Side-chain swaps in a minibinder against phosphopantetheine adenylyltransferase

The site on Chloroflexota phosphopantetheine adenylyltransferase posed a mixed chemical problem. Its helices, strands and loops placed aromatic and aliphatic side chains beside charged groups and polar backbone, so a binder had to cover greasy surface without leaving buried polar atoms unpaired.

Target sequence: MVIGMYPGSFDPITFGHIDIAARASQMFDKVYIAVVYTKPSKAFWFTTEERVELCREATSHLKNVEVISYTGLSVDTAKELDAKAMVRGLRMGSDFEYEFELDLNNQKLAPEIDTVYLISKLEHIYIKSSLLREIVESKGRIDHIVPPNVKAALEERSRSAI

Starting sequence of the 82-residue helical minibinder: GEEEVWEKLQQAVDILNDPEQKSKLSEEMFYKVFQIIFKIMEKLQKGEMTPEKATKVTEKVIKAIKELDEEELKAILEVLNQ

Folding the sequences together gives this model.
Amino acid sequence: MVIGMYPGSFDPITFGHIDIAARASQMFDKVYIAVVYTKPSKAFWFTTEERVELCREATSHLKNVEVISYTGLSVDTAKELDAKAMVRGLRMGSDFEYEFELDLNNQKLAPEIDTVYLISKLEHIYIKSSLLREIVESKGRIDHIVPPNVKAALEERSRSAI
Amino acid sequence: GEEEVWEKLQQAVDILNDPEQKSKLSEEMFYKVFQIIFKIMEKLQKGEMTPEKATKVTEKVIKAIKELDEEELKAILEVLNQ
């Protein structure tokens, strides 16, 4: 069994993330979407448990995808899962130097775990959580960015912040 | 158009995803390929490069990787940085 792990914050999951997960699901016998645990703070829209549930609903059509949460270093969780590779989505807005240094550090910490890079489609390249937050706060349309369950969750959370 | 350039960029990255092909690259070549891919995506985002041009540049990158042609990768990166 060849296992892949797709770690991230997923605050919240978007169509860009779902696309990466779907493509990873075709490369591996099993894929774990690994949601990093975060303590409650204003920096995050959703709790870890909420993010996990949103991910599960959004990827329920992918039969070999399982959603988990984790604490600590992603490479340690990858080892615990016996993952062959960690999946990384490449998108614009990322700092090349930071992304390359992160990859080198992960290789030093866990040289037995590969990294699989999947490039986000151009329509998804700029959808990071800060931009999504700005769009939601400006009451912009997000139907092309997130699935309906995530849209509903964002709209509810936006009303509560008022 | 945009579908073709996305497919070509993923093809270039798929060489890096293949452990056998990746093992043939020096660390310096790997760095240059990664850097070129990010630069192409940046130029596409800013409208500084058309999808058609980016597709053609990416095809040159794929060829250079397969031929282990570090000098061609360096030349491509120099042009992209102008």
């Amino acid at each position: 069994m060849v296992i892949g792990m797709y770690p991230g914050s997923f605050d919240p999951i978007t169509f860009g993330h779902i696309d990466i997960a779907a493509r990873a699901s075709q490369m591996f016998d099993k894929v774990y979407i690994a949601v990093v645990y975060t303590k409650p703070s204003k920096a995050f829209w959703f709790t870890t448990e909420e993010r996990v549930e949103l991910c599960r609903e959004a990827t329920s059509h992918l039969k070999n995808v399982e959603v988990i949460s984790y604490t600590g270093l992603s490479v340690d969780t990858a080892k615990e899962l016996d993952a062959k590779a960690m999946v990384r989505g490449l998108r614009m807005g990322s700092d090349f130097e930071y992304e390359f240094e992160l990859d080198l550090n992960n290789q030093k910490l866990a040289p037995e775990i590969d990294t699989v890079y999947l490039i986000s489609k151009l329509e998804h390249i700029y959808i990071k959580s800060s931009l999504l937050r700005e769009i939601v706060e400006s009451k912009g349309r997000i139907d092309h960015i997130v699935p309906p369950n995530v849209k509903a969750a964002l709209e509810e959370r936006s009303r509560s912040a008022i | 158009g945009e579908e073709e350039v996305w497919e070509k960029l993923q093809q270039a990255v798929d060489i890096l995803n293949d452990p056998e092909q990746k093992s043939k690259l020096s660390e310096e070549m790997f760095y240059k390929v990664f850097q070129i891919i990010f630069k192409i995506m940046e130029k596409l985002q800013k409208g500084e490069m058309t999808p058609e041009k980016a597709t053609k540049v990416t095809e040159k990158v794929i060829k250079a990787i397969k031929e282990l042609d570090e000098e061609e990768l360096k030349a491509i990166l120099e042009v992209l940085n102008q």

All structures and effects on binding were computed, and none was measured. Each round compared a variant with the incumbent, the best design up to that point, and swaps were carried forward only where stated.

Round 1 introduced N17L and P19Y, which were predicted to make the binder a far looser partner. In helix 1, N17 had rested against target V116 and Y117 and hydrogen-bonded to the Y117 backbone, while P19 in helix 2 only grazed target D114. Leucine's side chain cannot form that bond, a plausible cause, but the variant had no reliable pose and the swaps were not separated.

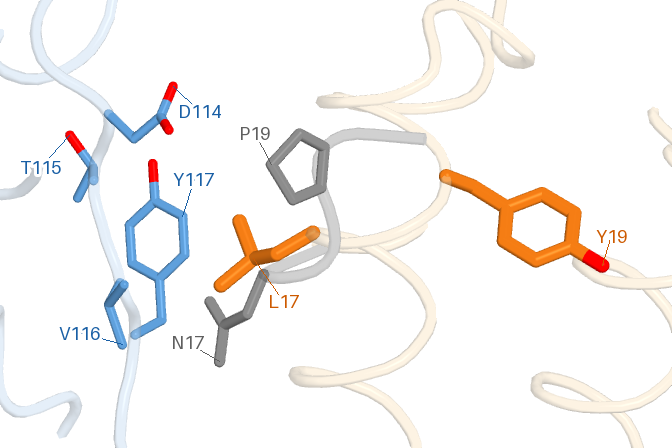
N17L and P19Y laid onto the earlier pose near target D114, V116 and Y117, with old side chains gray, new ones orange and target residues blue. Throughout, dashed lines are the polar contacts of just the one model drawn; the text follows the consensus of the predictions, so the two can differ.

Round 2, Q10F with N17V, registered a steep decline in predicted affinity. Q10 in helix 1 had hydrogen-bonded to target R23 and to the backbone of target Y117 and I119. The variant could not be placed with confidence, but replacing both amides with nonpolar groups presumably left the target strand without its polar partners.

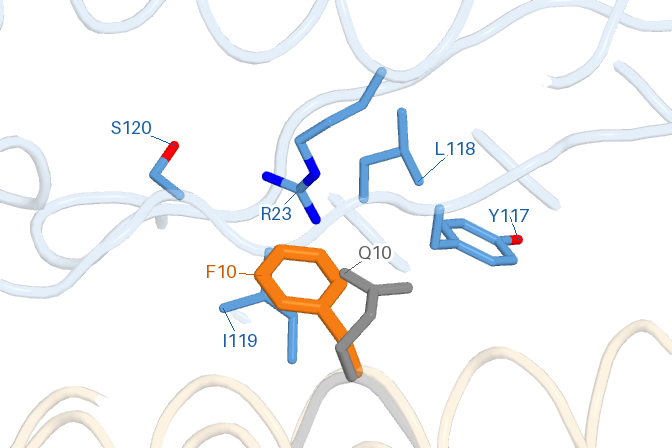
Q10F laid onto the earlier pose near target R23, Y117, L118 and I119.

Per the model, Y31E in round 3 probably raised affinity, and the variant became the incumbent. In helix 3, Y31 had lain against target F96 and F100 and hydrogen-bonded to target E97. Glutamate kept both ring contacts but lost the bond and put an acid near another acid, so the contacts did not explain the gain.

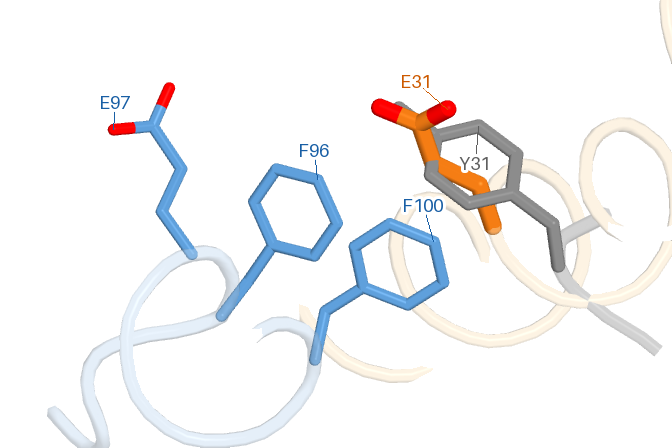
Y31E beside target F96, E97 and F100.

In round 4, the computed outcome of L9Y with V13K was a large loss of binding. In helix 1, L9 had only brushed target I119, whereas V13 sat against target Y117 and I119. No dependable pose emerged. A charged lysine may have suited that nonpolar patch poorly, though the bulk of tyrosine could also have interfered.

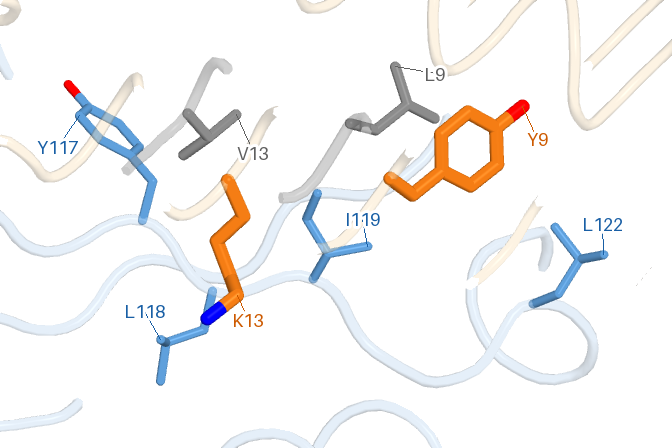
V13K and L9Y near target Y117, L118, I119 and L122.

According to the prediction, round 5's F34L, F38Y and M41F variant bound far worse than the incumbent. Along helix 3, L34 kept its aromatic neighbors, Y38 traded contact with target S94 and D95 for a hydrogen bond to target E99, and F41 reached beyond target M92 to residues including I119 and L122. Binder W6 and Q10 each lost a bond to the target backbone, suggesting that the combined repacking disturbed helix 1.

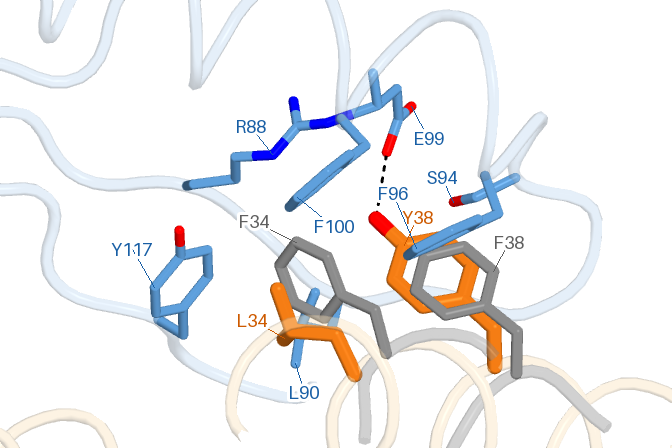
F38Y and F34L among target L90, F96, E99, F100 and Y117.

Carrying F38M and L44F in round 6, the binder was expected to attach much less firmly. F38 had nestled among target L90, S94, D95, F96 and E99, but methionine only skimmed that region. Farther along helix 3, F44 made fuller contact with target L122. Losing the ring at position 38 seemed the likelier cause, although it was not tested alone.

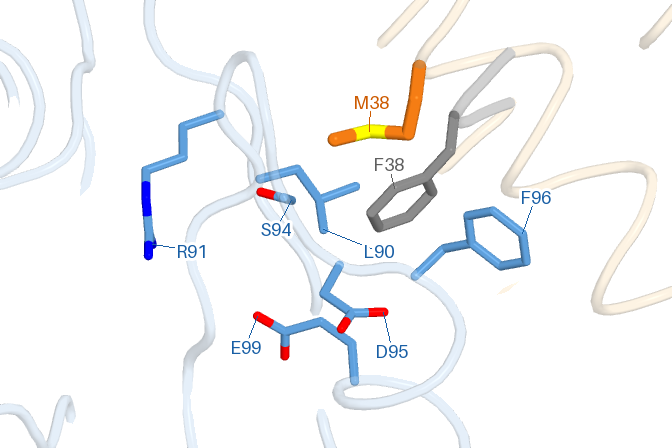
F38M near target L90, S94, D95, F96 and E99.

Round 7 combined E31N, F34Y and M41H, giving the target a much looser partner in the model. N31 lost target F96, Y34 left target F100 and hydrogen-bonded to the backbone of target R91, and H41 exchanged target M92 for I119 and a bond to the S120 backbone. Binder Q10 lost its bond to target Y117. The new bonds may not have repaid the cost of burying polar groups.

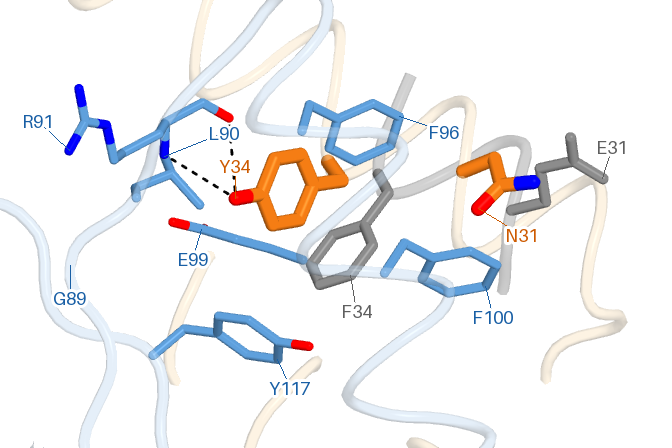
F34Y and E31N near target L90, R91, F96, F100 and Y117.

Round 8, F38Y alone, showed a decline in predicted affinity. Tyrosine retained target L90 and F96 and hydrogen-bonded to E99, but again lost S94 and D95. This pocket apparently accommodated a plain ring better than one bearing a hydroxyl. The milder loss than in round 5 implied that the other swaps had added to the damage there.

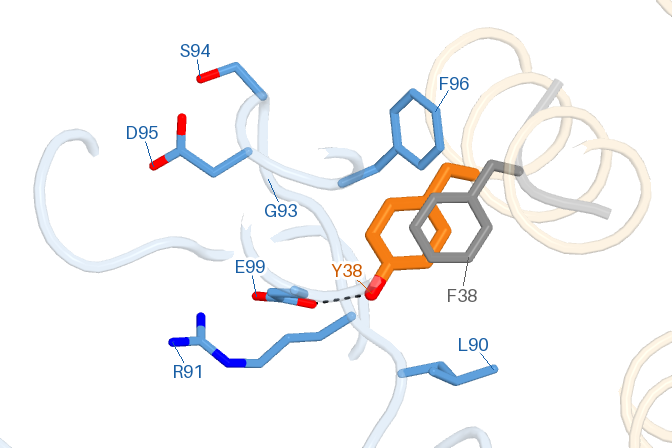
F38Y among target L90, S94, D95, F96 and E99.

In round 9, the model indicated that L9S with E31R probably boosted affinity, and both swaps entered the incumbent. S9, like the leucine before it, scarcely met target I119. R31 gave up target F96, kept F100 and formed salt bridges with E97 and E101. Charge pairing with this acidic target helix was the likeliest explanation, although arginine's share was not isolated.

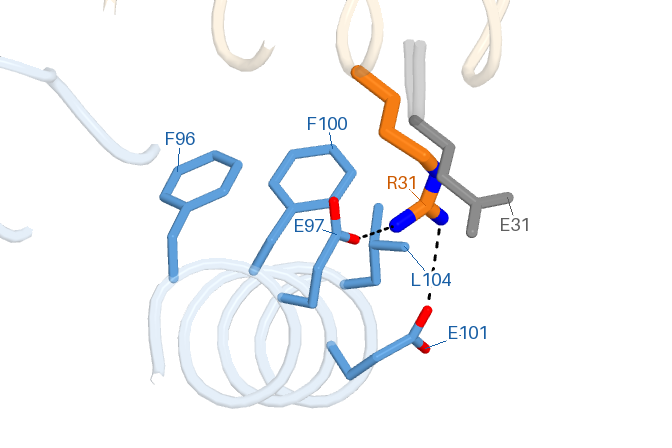
E31R beside target F96, E97, F100 and E101.

The modelled result of K22H and L44V in round 10 was a loss of binding. In helix 2, K22 had formed a salt bridge with target D114 and a hydrogen bond to the T115 backbone, whereas histidine merely grazed target Q107. V44 lost a marginal contact with target Y126. The shorter, mostly neutral histidine probably could not replace lysine's reach and charge.

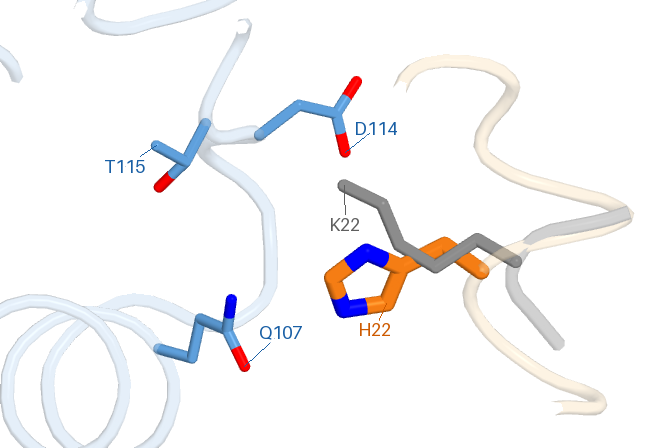
K22H near target Q107, D114 and T115.

Round 11's E2W variant was predicted to bind far worse than the incumbent. Both side chains, at the start of helix 1, lay against target L122, so the large ring found no new partner. Elsewhere, binder K22, F34 and I37 lost contact with target T115, L90 and I119, respectively. This suggested a shifted pose, since the local contact did not explain the loss.

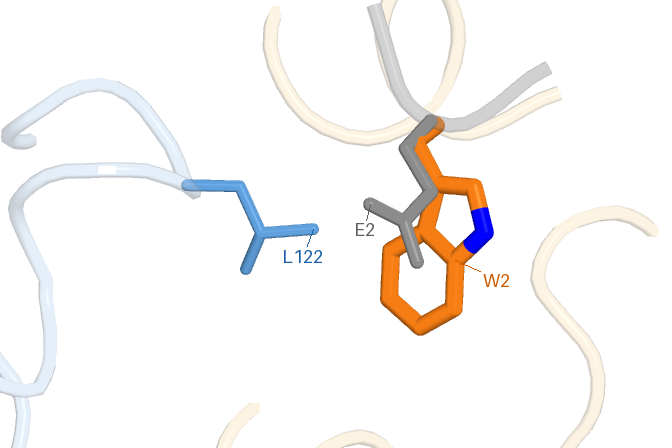
E2W beside target L122.

With E2Q and F34L in round 12, the binder was expected to hold on much less firmly. Q2 still touched target L122, while L34 kept target F96 and Y117 but exchanged L90 for F100. These modest changes did not readily account for so large a drop.

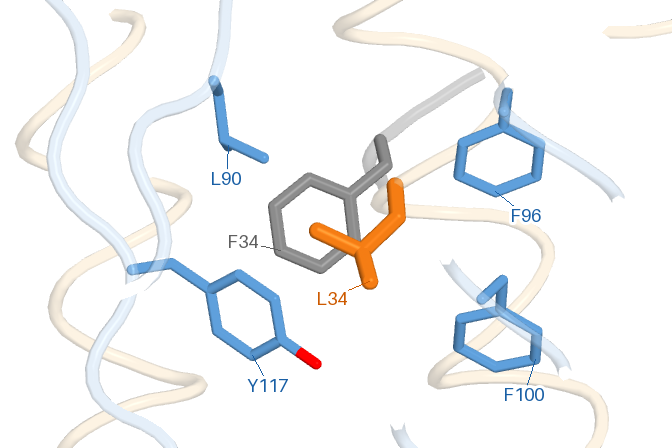
F34L among target L90, F96, F100 and Y117.

Introducing K22D, E27A and E42D in round 13 made the binder a looser predicted partner. D22 lost the links to target D114 and T115. In helix 3, A27 still met target L104, and D42 remained at the fringe of target M92. Charge reversal near target D114 was the most evident liability, though the swaps were tested only together.

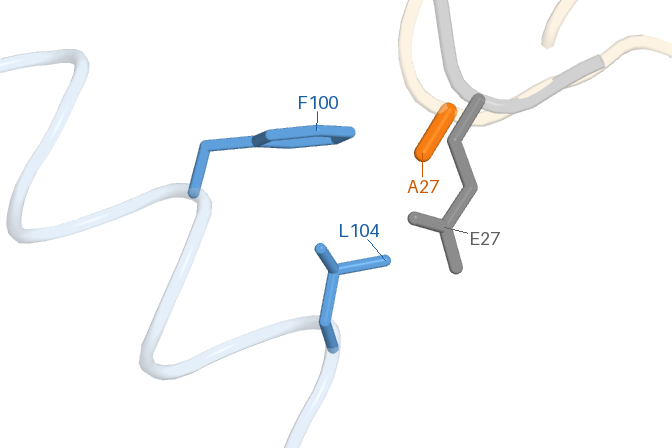
E27A near target F100 and L104.

Round 14, E27I with L44F, brought a decline in computed affinity. I27 lost contact with target L104, and F44 settled against target L122. Binder R31 also lost its salt bridge to target E101, and binder M41 left target M92. Extra hydrophobic bulk at the margins may have unsettled the central contacts.

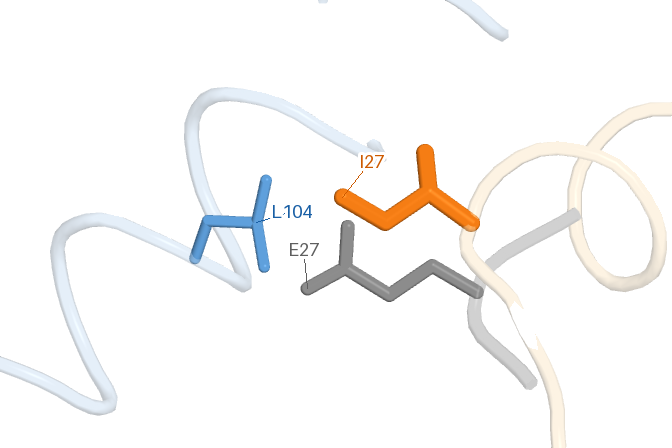
E27I beside target L104.

Per the model, F34L alone in round 15 probably lowered affinity. Leucine touched target F96 and F100, where phenylalanine had spanned L90, F96 and Y117, so the smaller side chain seemed to fill this space less well. The steeper fall in round 12 suggested that E2Q had carried its own cost there.

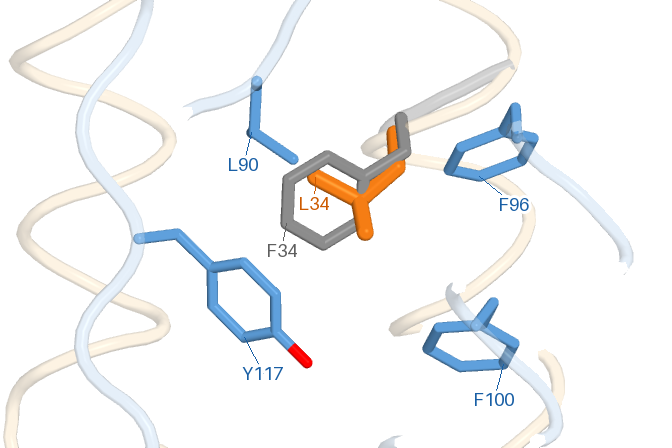
F34L with target L90, F96, F100 and Y117.

In round 16, the predicted outcome of F30M, F34L and M41F was improved binding, and all three helix 3 swaps were carried forward. M30 kept target F100 but released Y117, while L34 touched target F96, F100 and Y117. F41 retained target M92, I125 and a backbone hydrogen bond to Y126, and it exchanged packing against L122 for packing against Y126. Because F34L had been unfavorable alone, and F34L and M41F had fared poorly alongside F38Y, the gain probably depended on how neighboring side chains fitted together.

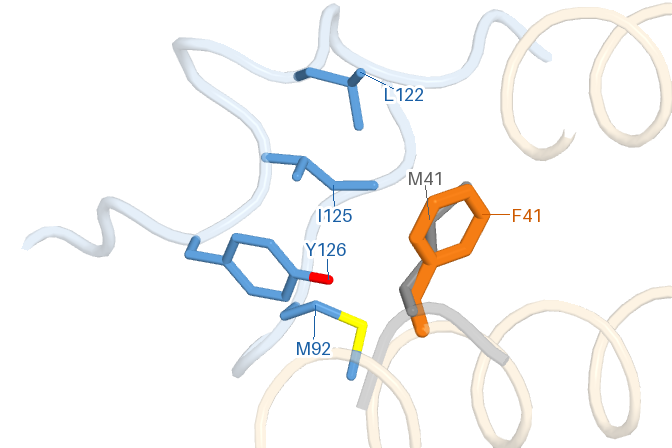
M41F among target M92, L122, I125 and Y126.

According to the prediction, round 17's N17V variant bound far worse than the incumbent. Valine still touched target Y117 but lost target V116 and the hydrogen bond to the Y117 backbone, and binder L34 also parted from Y117. This single swap supported the inference from rounds 1 and 2 that the strand needed a hydrogen-bonding partner here.

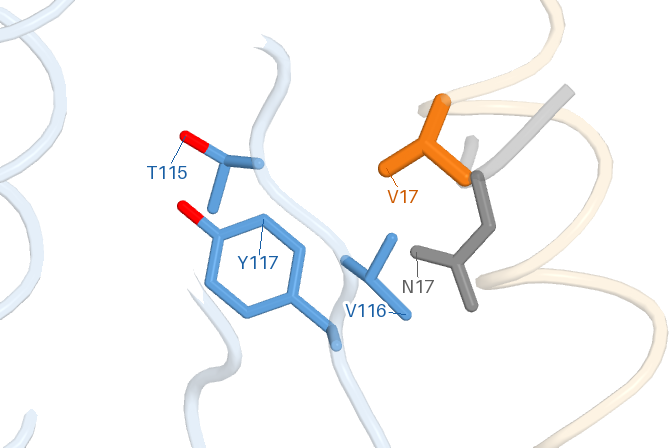
N17V near target T115, V116 and Y117.

The best design overall came from round 16. It differed from the start by L9S, F30M, Y31R, F34L and M41F, had a confidently modelled interface and was predicted to bind far better.

Final sequence: GEEEVWEKSQQAVDILNDPEQKSKLSEEMMRKVLQIIFKIFEKLQKGEMTPEKATKVTEKVIKAIKELDEEELKAILEVLNQ

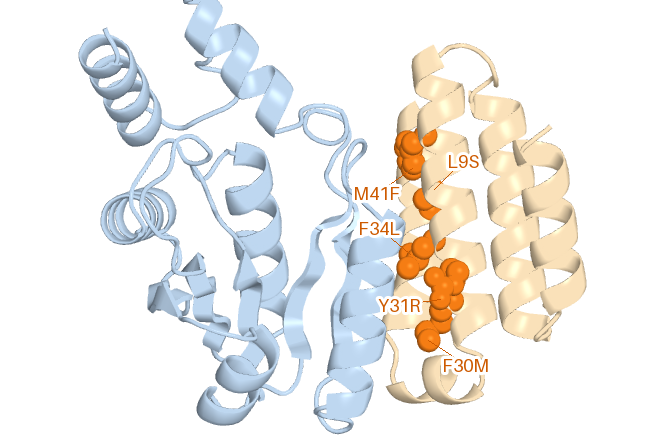
The whole final complex, with the target pale blue, the binder pale orange and side chains that differ from the start as orange spheres.

Taken together, the predictions favored a binder that met the target's strand with polar groups and its hydrophobic surface with closely fitted side chains. On helix 1, this meant amides at positions 10 and 17 to bond with the backbone of target Y117 and I119, supported by an aromatic W6 and a small, nonpolar V13. On helix 3, it meant phenylalanine at 38 against target L90 and F96, arginine at 31 facing target E97 and E101, and the hydrophobic M30, L34 and F41 as a set. Keeping E2 and K22 was also favored. The predictions disfavored nonpolar replacements for the amides, a hydroxyl on the ring at 38, tryptophan at 2 and leucine at 34 without its accompanying swaps. With less certainty, because they came only in combination, they also argued against lysine at 13, methionine at 38, polar rings at 34 and 41, and added bulk at 44.